The binder covered a patch of bacterial ferredoxin where short helices, strands and loops meet, and where exposed aromatic side chains lie among charged and polar ones. Ferredoxins are small iron-sulfur proteins that carry electrons.

Target sequence: MAIDKVWRDDDINTCVACKICQSFAPRVFKVFDKMIVMPGVDYDKYENEIREAVESCPTGIIKIEHK

Starting antibody Fv: VH: QVQLPESGPRLVKPSETLSLTCSVSGESISSDDYYWTWIRQHPGKGLEWIGNIYYSGNTYYSPSLKTRLTISIDTSKNQFYLRLNSATAADTAVYYCARDLEPDPRLPGPDSGLDVWGQGTTVTVSS VL: DIVMTQSPLSLPVTPGEPASISCRSSQSLRFRPGIDLLDWYLQKPGQSPQLLIYLHFSRASGVPDRFSGSGSGTYFTLKISRVEAEDVGVYYCMQSGKRPDTFGQGTKVEIK

Backbone model:
Amino acid sequence: MAIDKVWRDDDINTCVACKICQSFAPRVFKVFDKMIVMPGVDYDKYENEIREAVESCPTGIIKIEHK
Amino acid sequence: QVQLPESGPRLVKPSETLSLTCSVSGESISSDDYYWTWIRQHPGKGLEWIGNIYYSGNTYYSPSLKTRLTISIDTSKNQFYLRLNSATAADTAVYYCARDLEPDPRLPGPDSGLDVWGQGTTVTVSS
Amino acid sequence: DIVMTQSPLSLPVTPGEPASISCRSSQSLRFRPGIDLLDWYLQKPGQSPQLLIYLHFSRASGVPDRFSGSGSGTYFTLKISRVEAEDVGVYYCMQSGKRPDTFGQGTKVEIK
């Protein structure tokens, strides 16, 4: 299943900068004051890692959209 | 061999801006794997993490310094910088730049941590 | 901010004997099973800090095997199985689990 978009949904909750998503997919997620989804990444290459990050985010703010 | 020499004025007058440069040699500062970090150490005291920058320009600043602190990067010069506005005597310290290696979970036995440090530069804030 | 507390703050040692330094965090440093974001650094007299241990137990390149790290969650230990004269300096733990990264106060190890 091809991933088209990955983003942080701030309407749901606030990122707590825990680095969990970065630990699964460091090419996709970088943590500063909050997590940033890196632009220009081939998300299909990291599909499993992104899915793990979504499942493990303690605030549930990582969203994906399929093509 | 990677080296991170710090440079800048050694004496800064109160209320002026403390400005330092870290020059990265032996590798490119434009790396997905690293954060570029400033750390300081007050006379006779421990280490204080100040902030970092990723080569994209994204930063994190320690809350204690955030209102006065700017960290910037120039990838064409292979350098990153520290500016600390409105200096006071409390800013007197040895300033280190360091490379923070982010673990890559796709590699067996990933490396991590502040694995390369500059030699440190002493900045005195005094009238 | 996560507060890192080291004990002891001063550790006089006799060469050839073991030494142990503890580090406690105000919050868990665990972010995945088996991975705690805790490092140890040594600052020898007159030198920059150097990385000794990362991810709580992994030795950095070139670090002798007399150094070992252990612990998990909020409590971590650095052990030196047989102290040598070159091991003197100030040891710091550091967490990188939550920004800002924070150091412990330091433990000064010196020959008594």

All structures and binding changes described here were predicted by computer, not measured. Antibody residues are marked HC (heavy chain) or LC (light chain) and numbered sequentially along each chain; unmarked residues belong to the target.

## Round 1: HC Glu102Asn

HC Glu102Asn, in CDR-H3, came out behind the starting design in the prediction. The glutamate had packed against and hydrogen-bonded to Gln22 and formed a salt bridge with Lys30. The variant could not be placed reliably, but a shorter, neutral amide probably offered little to replace those contacts.

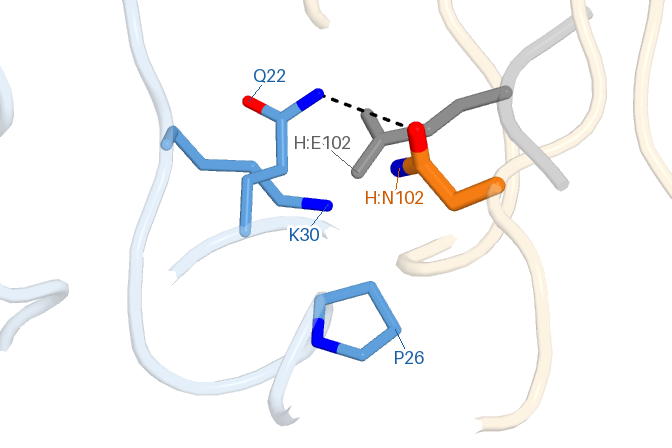
HC Glu102Asn beside Gln22, Pro26 and Lys30, with the old side chain gray, the new one orange and target residues blue. The close-ups each come from a single predicted structure, whose polar contacts are dashed; the discussion ignores those that don't recur across predictions.

## Round 2: LC Arg99Gln

LC Arg99Gln, in CDR-L3, left the modelled interface about as good as before and was not kept. Glutamine packed against Lys19, removing a close pairing of positive charges. Elsewhere, HC Pro105 reached Phe24 while LC Arg32 lost its hydrogen bond to the Ser23 backbone, so gains and losses may have cancelled.

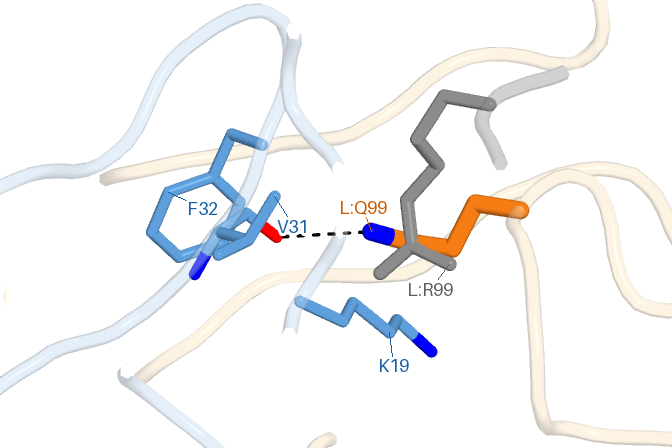
LC Arg99Gln with Lys19, Val31 and Phe32.

## Round 3: LC Ser96Arg

LC Ser96Arg, also in CDR-L3, made no appreciable difference to the prediction, and serine stayed. Its hydrogen bond to Lys19 came from the backbone, which might allow other side chains here, though the variant's pose was too uncertain to tell.

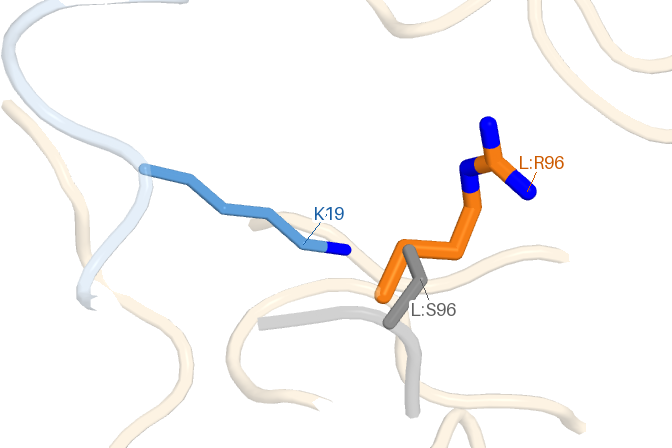
LC Ser96Arg next to Lys19.

## Round 4: HC Glu102Ile/LC Gly97Phe

With HC Glu102Ile/LC Gly97Phe the modelled interface improved, making this the best design so far. Isoleucine gave up the hydrogen bond and salt bridge but packed against Gln22 and Lys30, whose methylene groups can suit a hydrophobic partner. LC Phe97, like the glycine, only grazed Ala17, Cys18 and Lys19. HC Tyr35 gained packing with Gln22, and LC Leu37 with Lys19. This round alone could not divide the credit.

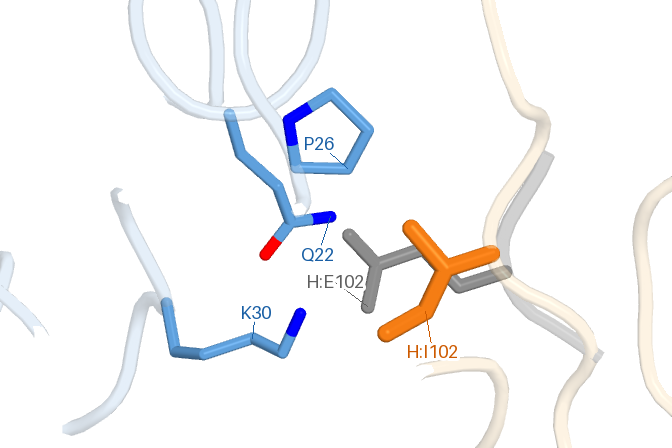
HC Glu102Ile with Gln22, Pro26 and Lys30.

## Round 5: LC Phe31Leu

LC Phe31Leu, in CDR-L1, was expected to enhance affinity and was carried forward. Leucine kept the ring's contacts with Ile20 and Ser23 and added Lys19. A smaller, more flexible hydrophobic group may have fitted better against this helix.

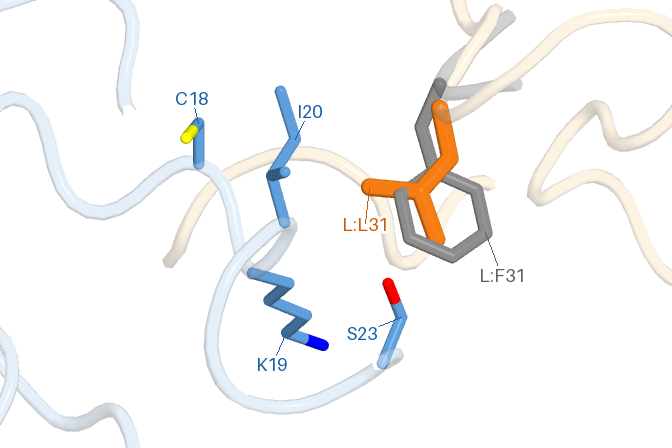
LC Phe31Leu among Cys18, Lys19, Ile20 and Ser23.

## Round 6: HC Tyr54Arg/Ile102Val

HC Tyr54Arg/Ile102Val fell far behind the best design so far in the prediction. In CDR-H2, HC Tyr54 had lain against Lys30, Phe32 and Met38. No dependable pose emerged. A positive charge near Lys30 could have hurt, as could the shorter reach of valine, and the two effects were inseparable.

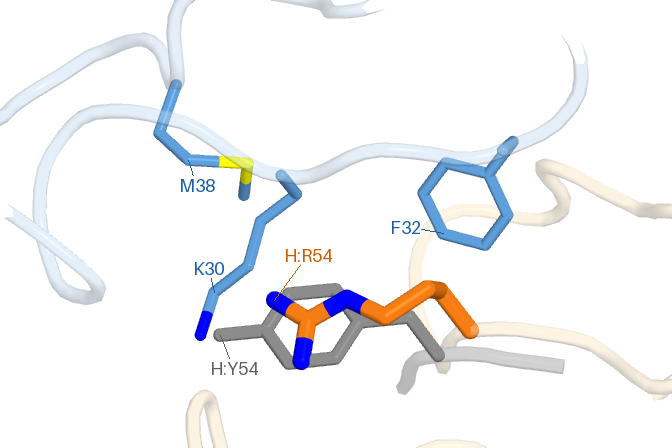
HC Tyr54Arg with Lys30, Phe32 and Met38.

## Round 7: HC Tyr60Leu/Pro105Ala

The modelled interface deteriorated sharply with HC Tyr60Leu/Pro105Ala. In CDR-H2, leucine still touched Phe32 and Asp33. In CDR-H3, alanine made a backbone-to-backbone hydrogen bond with Ser23 and packed against it, but lost proline's contacts with Phe24 and Pro26. HC Tyr35 also lost its packing on Gln22, and LC Arg99 a hydrogen bond to the Val31 backbone. Either smaller side chain may have been responsible, and both were discarded.

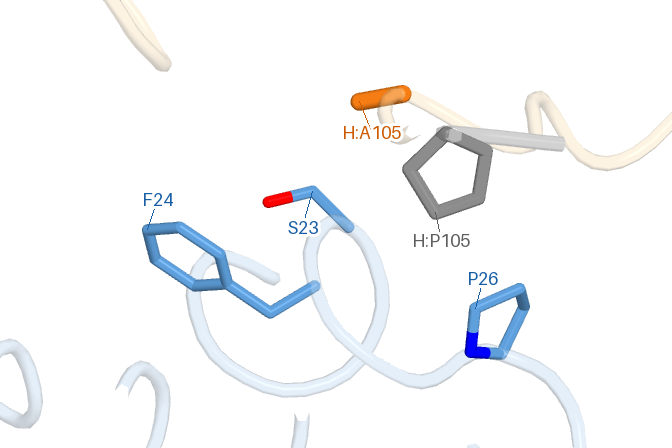
HC Pro105Ala beside Ser23, Phe24 and Pro26.

## Round 8: LC Arg99Tyr

LC Arg99Tyr was expected to reduce affinity, so arginine remained. Tyrosine preserved the hydrogen bond to the Val31 backbone, packed against Lys19 and Val31, and removed the like-charge pairing. Salt bridges formed from HC Lys66 to Asp33 and from LC Asp101 to Lys19, while that from HC Asp32 to Arg27 disappeared. These mostly favorable changes did not explain the result.

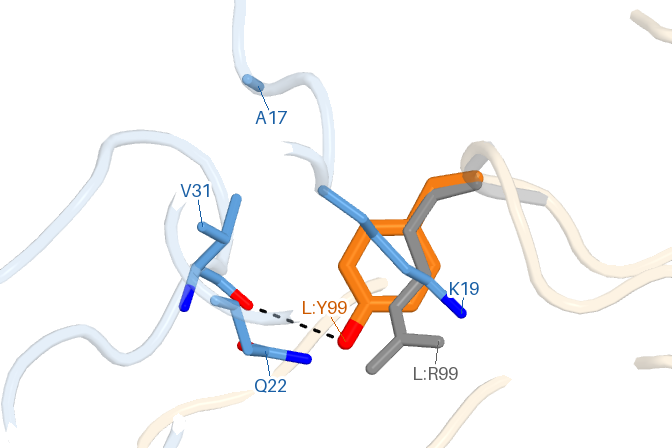
LC Arg99Tyr with Ala17, Lys19, Gln22 and Val31, the old binder laid onto the new pose.

## Round 9: LC Arg32Lys

LC Arg32Lys, in CDR-L1, came out ahead in the prediction and was retained. Both side chains packed against Phe24. Farther away, LC Phe97 settled onto Cys18 and Ile20 and made a backbone-to-backbone hydrogen bond with Lys19, while HC Asp32 lost its bonds to Arg27 and Lys30. The slimmer lysine may have let the light chain sit closer.

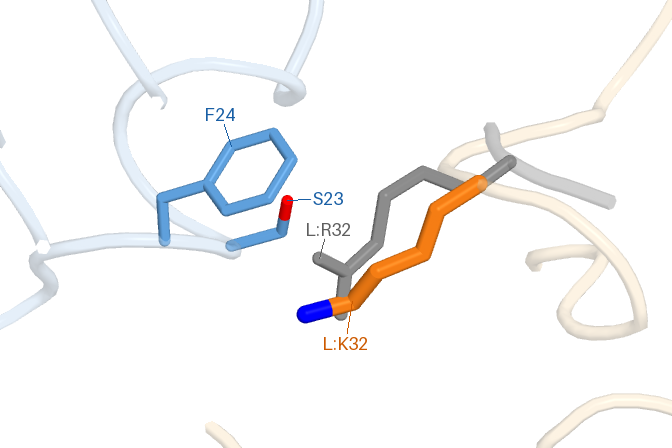
LC Arg32Lys with Ser23 and Phe24.

## Round 10: HC Tyr35Leu

HC Tyr35Leu, in CDR-H1, was expected to reduce affinity greatly and was dropped. Tyrosine had packed against Gln22 and Phe32 while hydrogen-bonding to Gln22 and the Val31 backbone. Leucine kept only the Phe32 contact, suggesting that this site needed both the ring's reach and its hydroxyl.

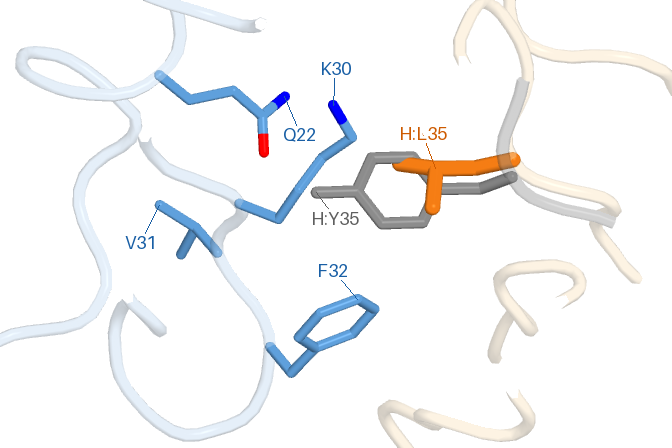
HC Tyr35Leu among Gln22, Lys30, Val31 and Phe32.

## Round 11: HC Ile102Glu

HC Ile102Glu, a return to the starting residue, put the design far behind in the prediction. Isoleucine's packing on Gln22 and Lys30 gave way to an unresolved pose. With LC Phe97 still present, this showed that isoleucine itself mattered in this background, perhaps because burying a carboxylate cost more than a salt bridge could repay.

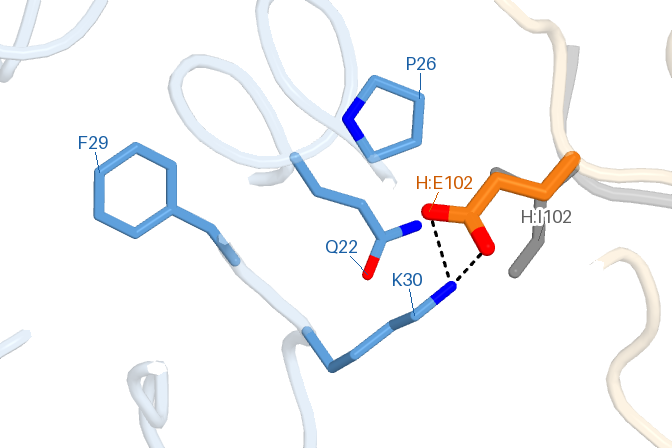
HC Ile102Glu with Gln22, Pro26, Phe29 and Lys30.

## Round 12: LC Asp101Tyr

LC Asp101Tyr, in CDR-L3, made the modelled interface much worse. Aspartate, which was kept, formed a salt bridge with Lys19. The variant had no trustworthy pose, but a bulky neutral ring would presumably leave that lysine without its counter-charge, close to the positive LC Arg99.

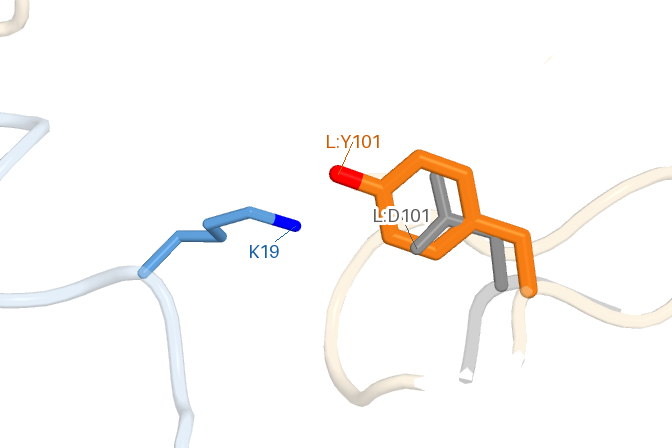
LC Asp101Tyr near Lys19, the variant laid onto the earlier design's pose.

## Round 13: HC Tyr60Trp

A large drop in predicted affinity followed HC Tyr60Trp, and it was set aside. Tyrosine had packed against Phe32 and Asp33. Tryptophan's larger ring system may not have fitted against this loop, although its position could not be established.

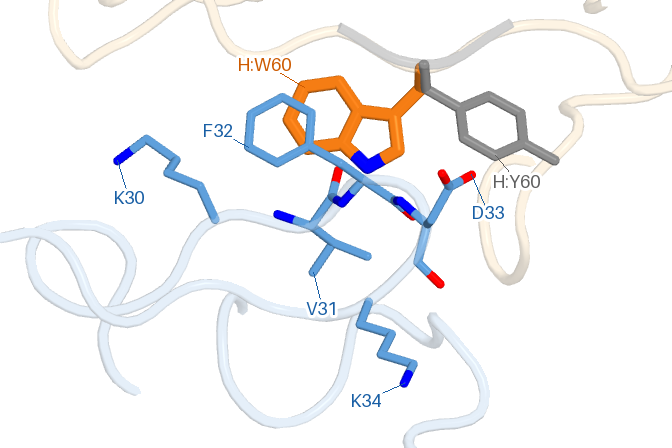
HC Tyr60Trp with Lys30, Val31, Phe32, Asp33 and Lys34, the variant laid onto the earlier design's pose.

## Round 14: HC Pro105Val

HC Pro105Val improved the modelled interface and gave the best design so far. Proline, which lacks a backbone NH, had by then touched only Pro26. Valine made a backbone-to-backbone hydrogen bond with Ser23 and packed against Ser23 and Phe24, while HC Asp104 took over Pro26 and HC Arg106 reached Glu49. Alanine had formed the same bond in round 7 without reaching Phe24, so valine's branched side chain probably contributed too.

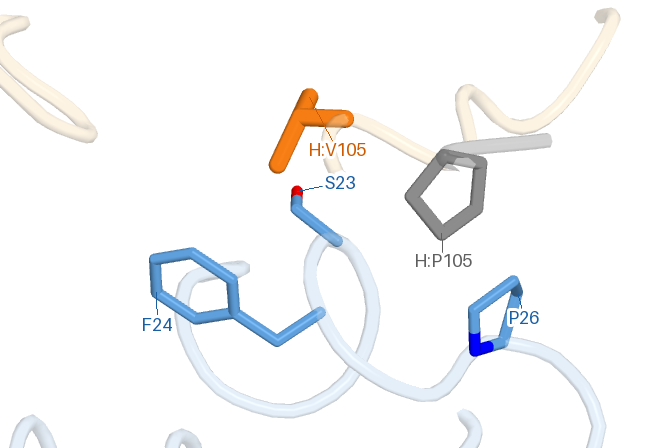
HC Pro105Val beside Ser23, Phe24 and Pro26.

## Round 15: HC Val105Asn

HC Val105Asn came out behind in the prediction, leaving valine in place. Asparagine still packed against Ser23 and hydrogen-bonded to its backbone, but lost Phe24. That again pointed to the value of nonpolar contact with the ring.

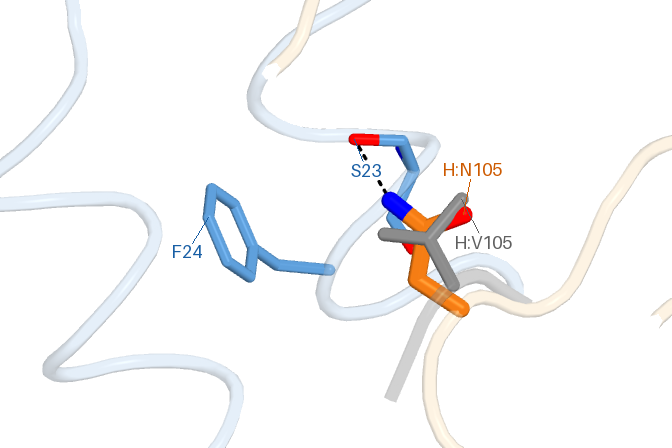
HC Val105Asn with Ser23 and Phe24.

## Round 16: HC Ile102Ala

The modelled interface deteriorated with HC Ile102Ala, and isoleucine stayed. Alanine scarcely reached Gln22 and no longer met Lys30, while LC Arg99 lost its packing on Val31. Being nonpolar was apparently insufficient without the bulk to fill the space.

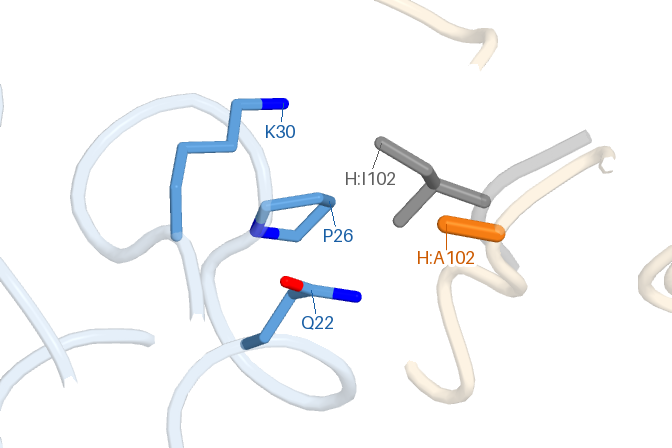
HC Ile102Ala with Gln22, Pro26 and Lys30.

## Round 17: LC Leu31Phe

LC Leu31Phe was expected to reduce affinity and was not adopted. The restored ring kept Ile20 and Ser23 and added Phe24, but HC Val105 lost both its hydrogen bond and its packing with Ser23. Phenylalanine may have crowded CDR-H3 off the helix. Leucine no longer touched Lys19 by this stage, so its advantage did not seem to depend on that contact.

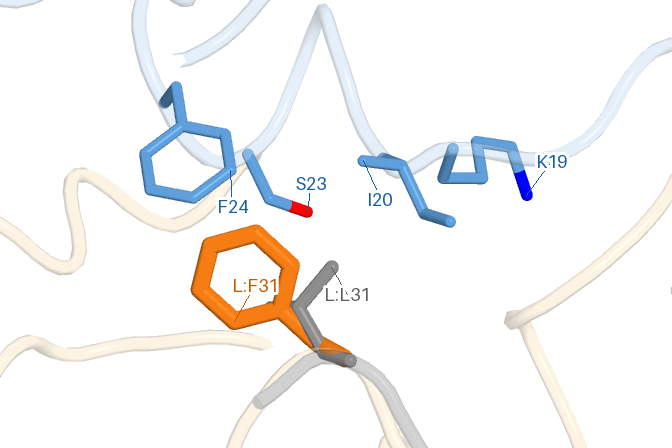
LC Leu31Phe among Lys19, Ile20, Ser23 and Phe24.

## What the predictions favor

The best design overall came from round 14 and combined HC Glu102Ile/Pro105Val with LC Phe31Leu/Arg32Lys/Gly97Phe. It finished far ahead of the start in the prediction, with a confidently modelled interface.

Final sequence: VH: QVQLPESGPRLVKPSETLSLTCSVSGESISSDDYYWTWIRQHPGKGLEWIGNIYYSGNTYYSPSLKTRLTISIDTSKNQFYLRLNSATAADTAVYYCARDLIPDVRLPGPDSGLDVWGQGTTVTVSS VL: DIVMTQSPLSLPVTPGEPASISCRSSQSLRLKPGIDLLDWYLQKPGQSPQLLIYLHFSRASGVPDRFSGSGSGTYFTLKISRVEAEDVGVYYCMQSFKRPDTFGQGTKVEIK

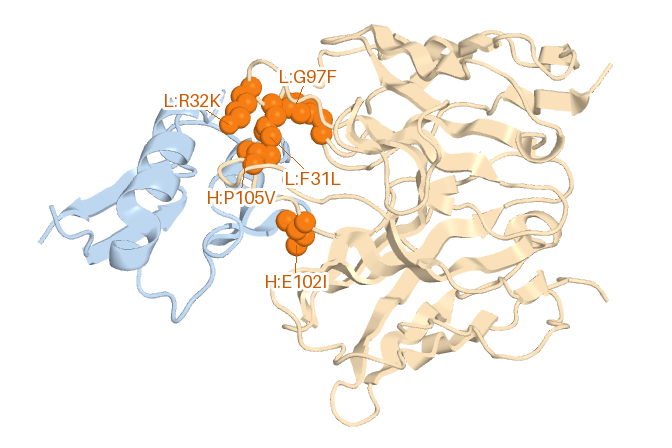
The final complex, with the target pale blue, the binder pale orange and side chains that differ from the start as orange spheres.

The predictions favor well-fitted aliphatic side chains along the target's Ile20 to Phe24 helix: isoleucine at HC 102 against Gln22 and Lys30, valine at HC 105 against Ser23 and Phe24, and leucine at LC 31 against Ile20 and Ser23. Lysine is preferred to arginine at LC 32, beside Phe24. LC Phe97 covers Cys18 and Ile20, though it was never tested alone.

Around Phe32, they favor keeping the tyrosines at HC 35 and HC 60, and probably HC 54, which was changed only in a pair. Lys19 appears to need the negative charge of LC Asp101. Further modelled salt bridges join HC Asp32 and HC Asp33 to Arg27, HC Lys66 to Asp33, and HC Arg106 to Glu52, but none was probed directly.

The predictions argue against polar or very small residues at HC 102, asparagine at HC 105, leucine at HC 35, and bulky rings at LC 31, LC 99 and LC 101 or a larger one at HC 60.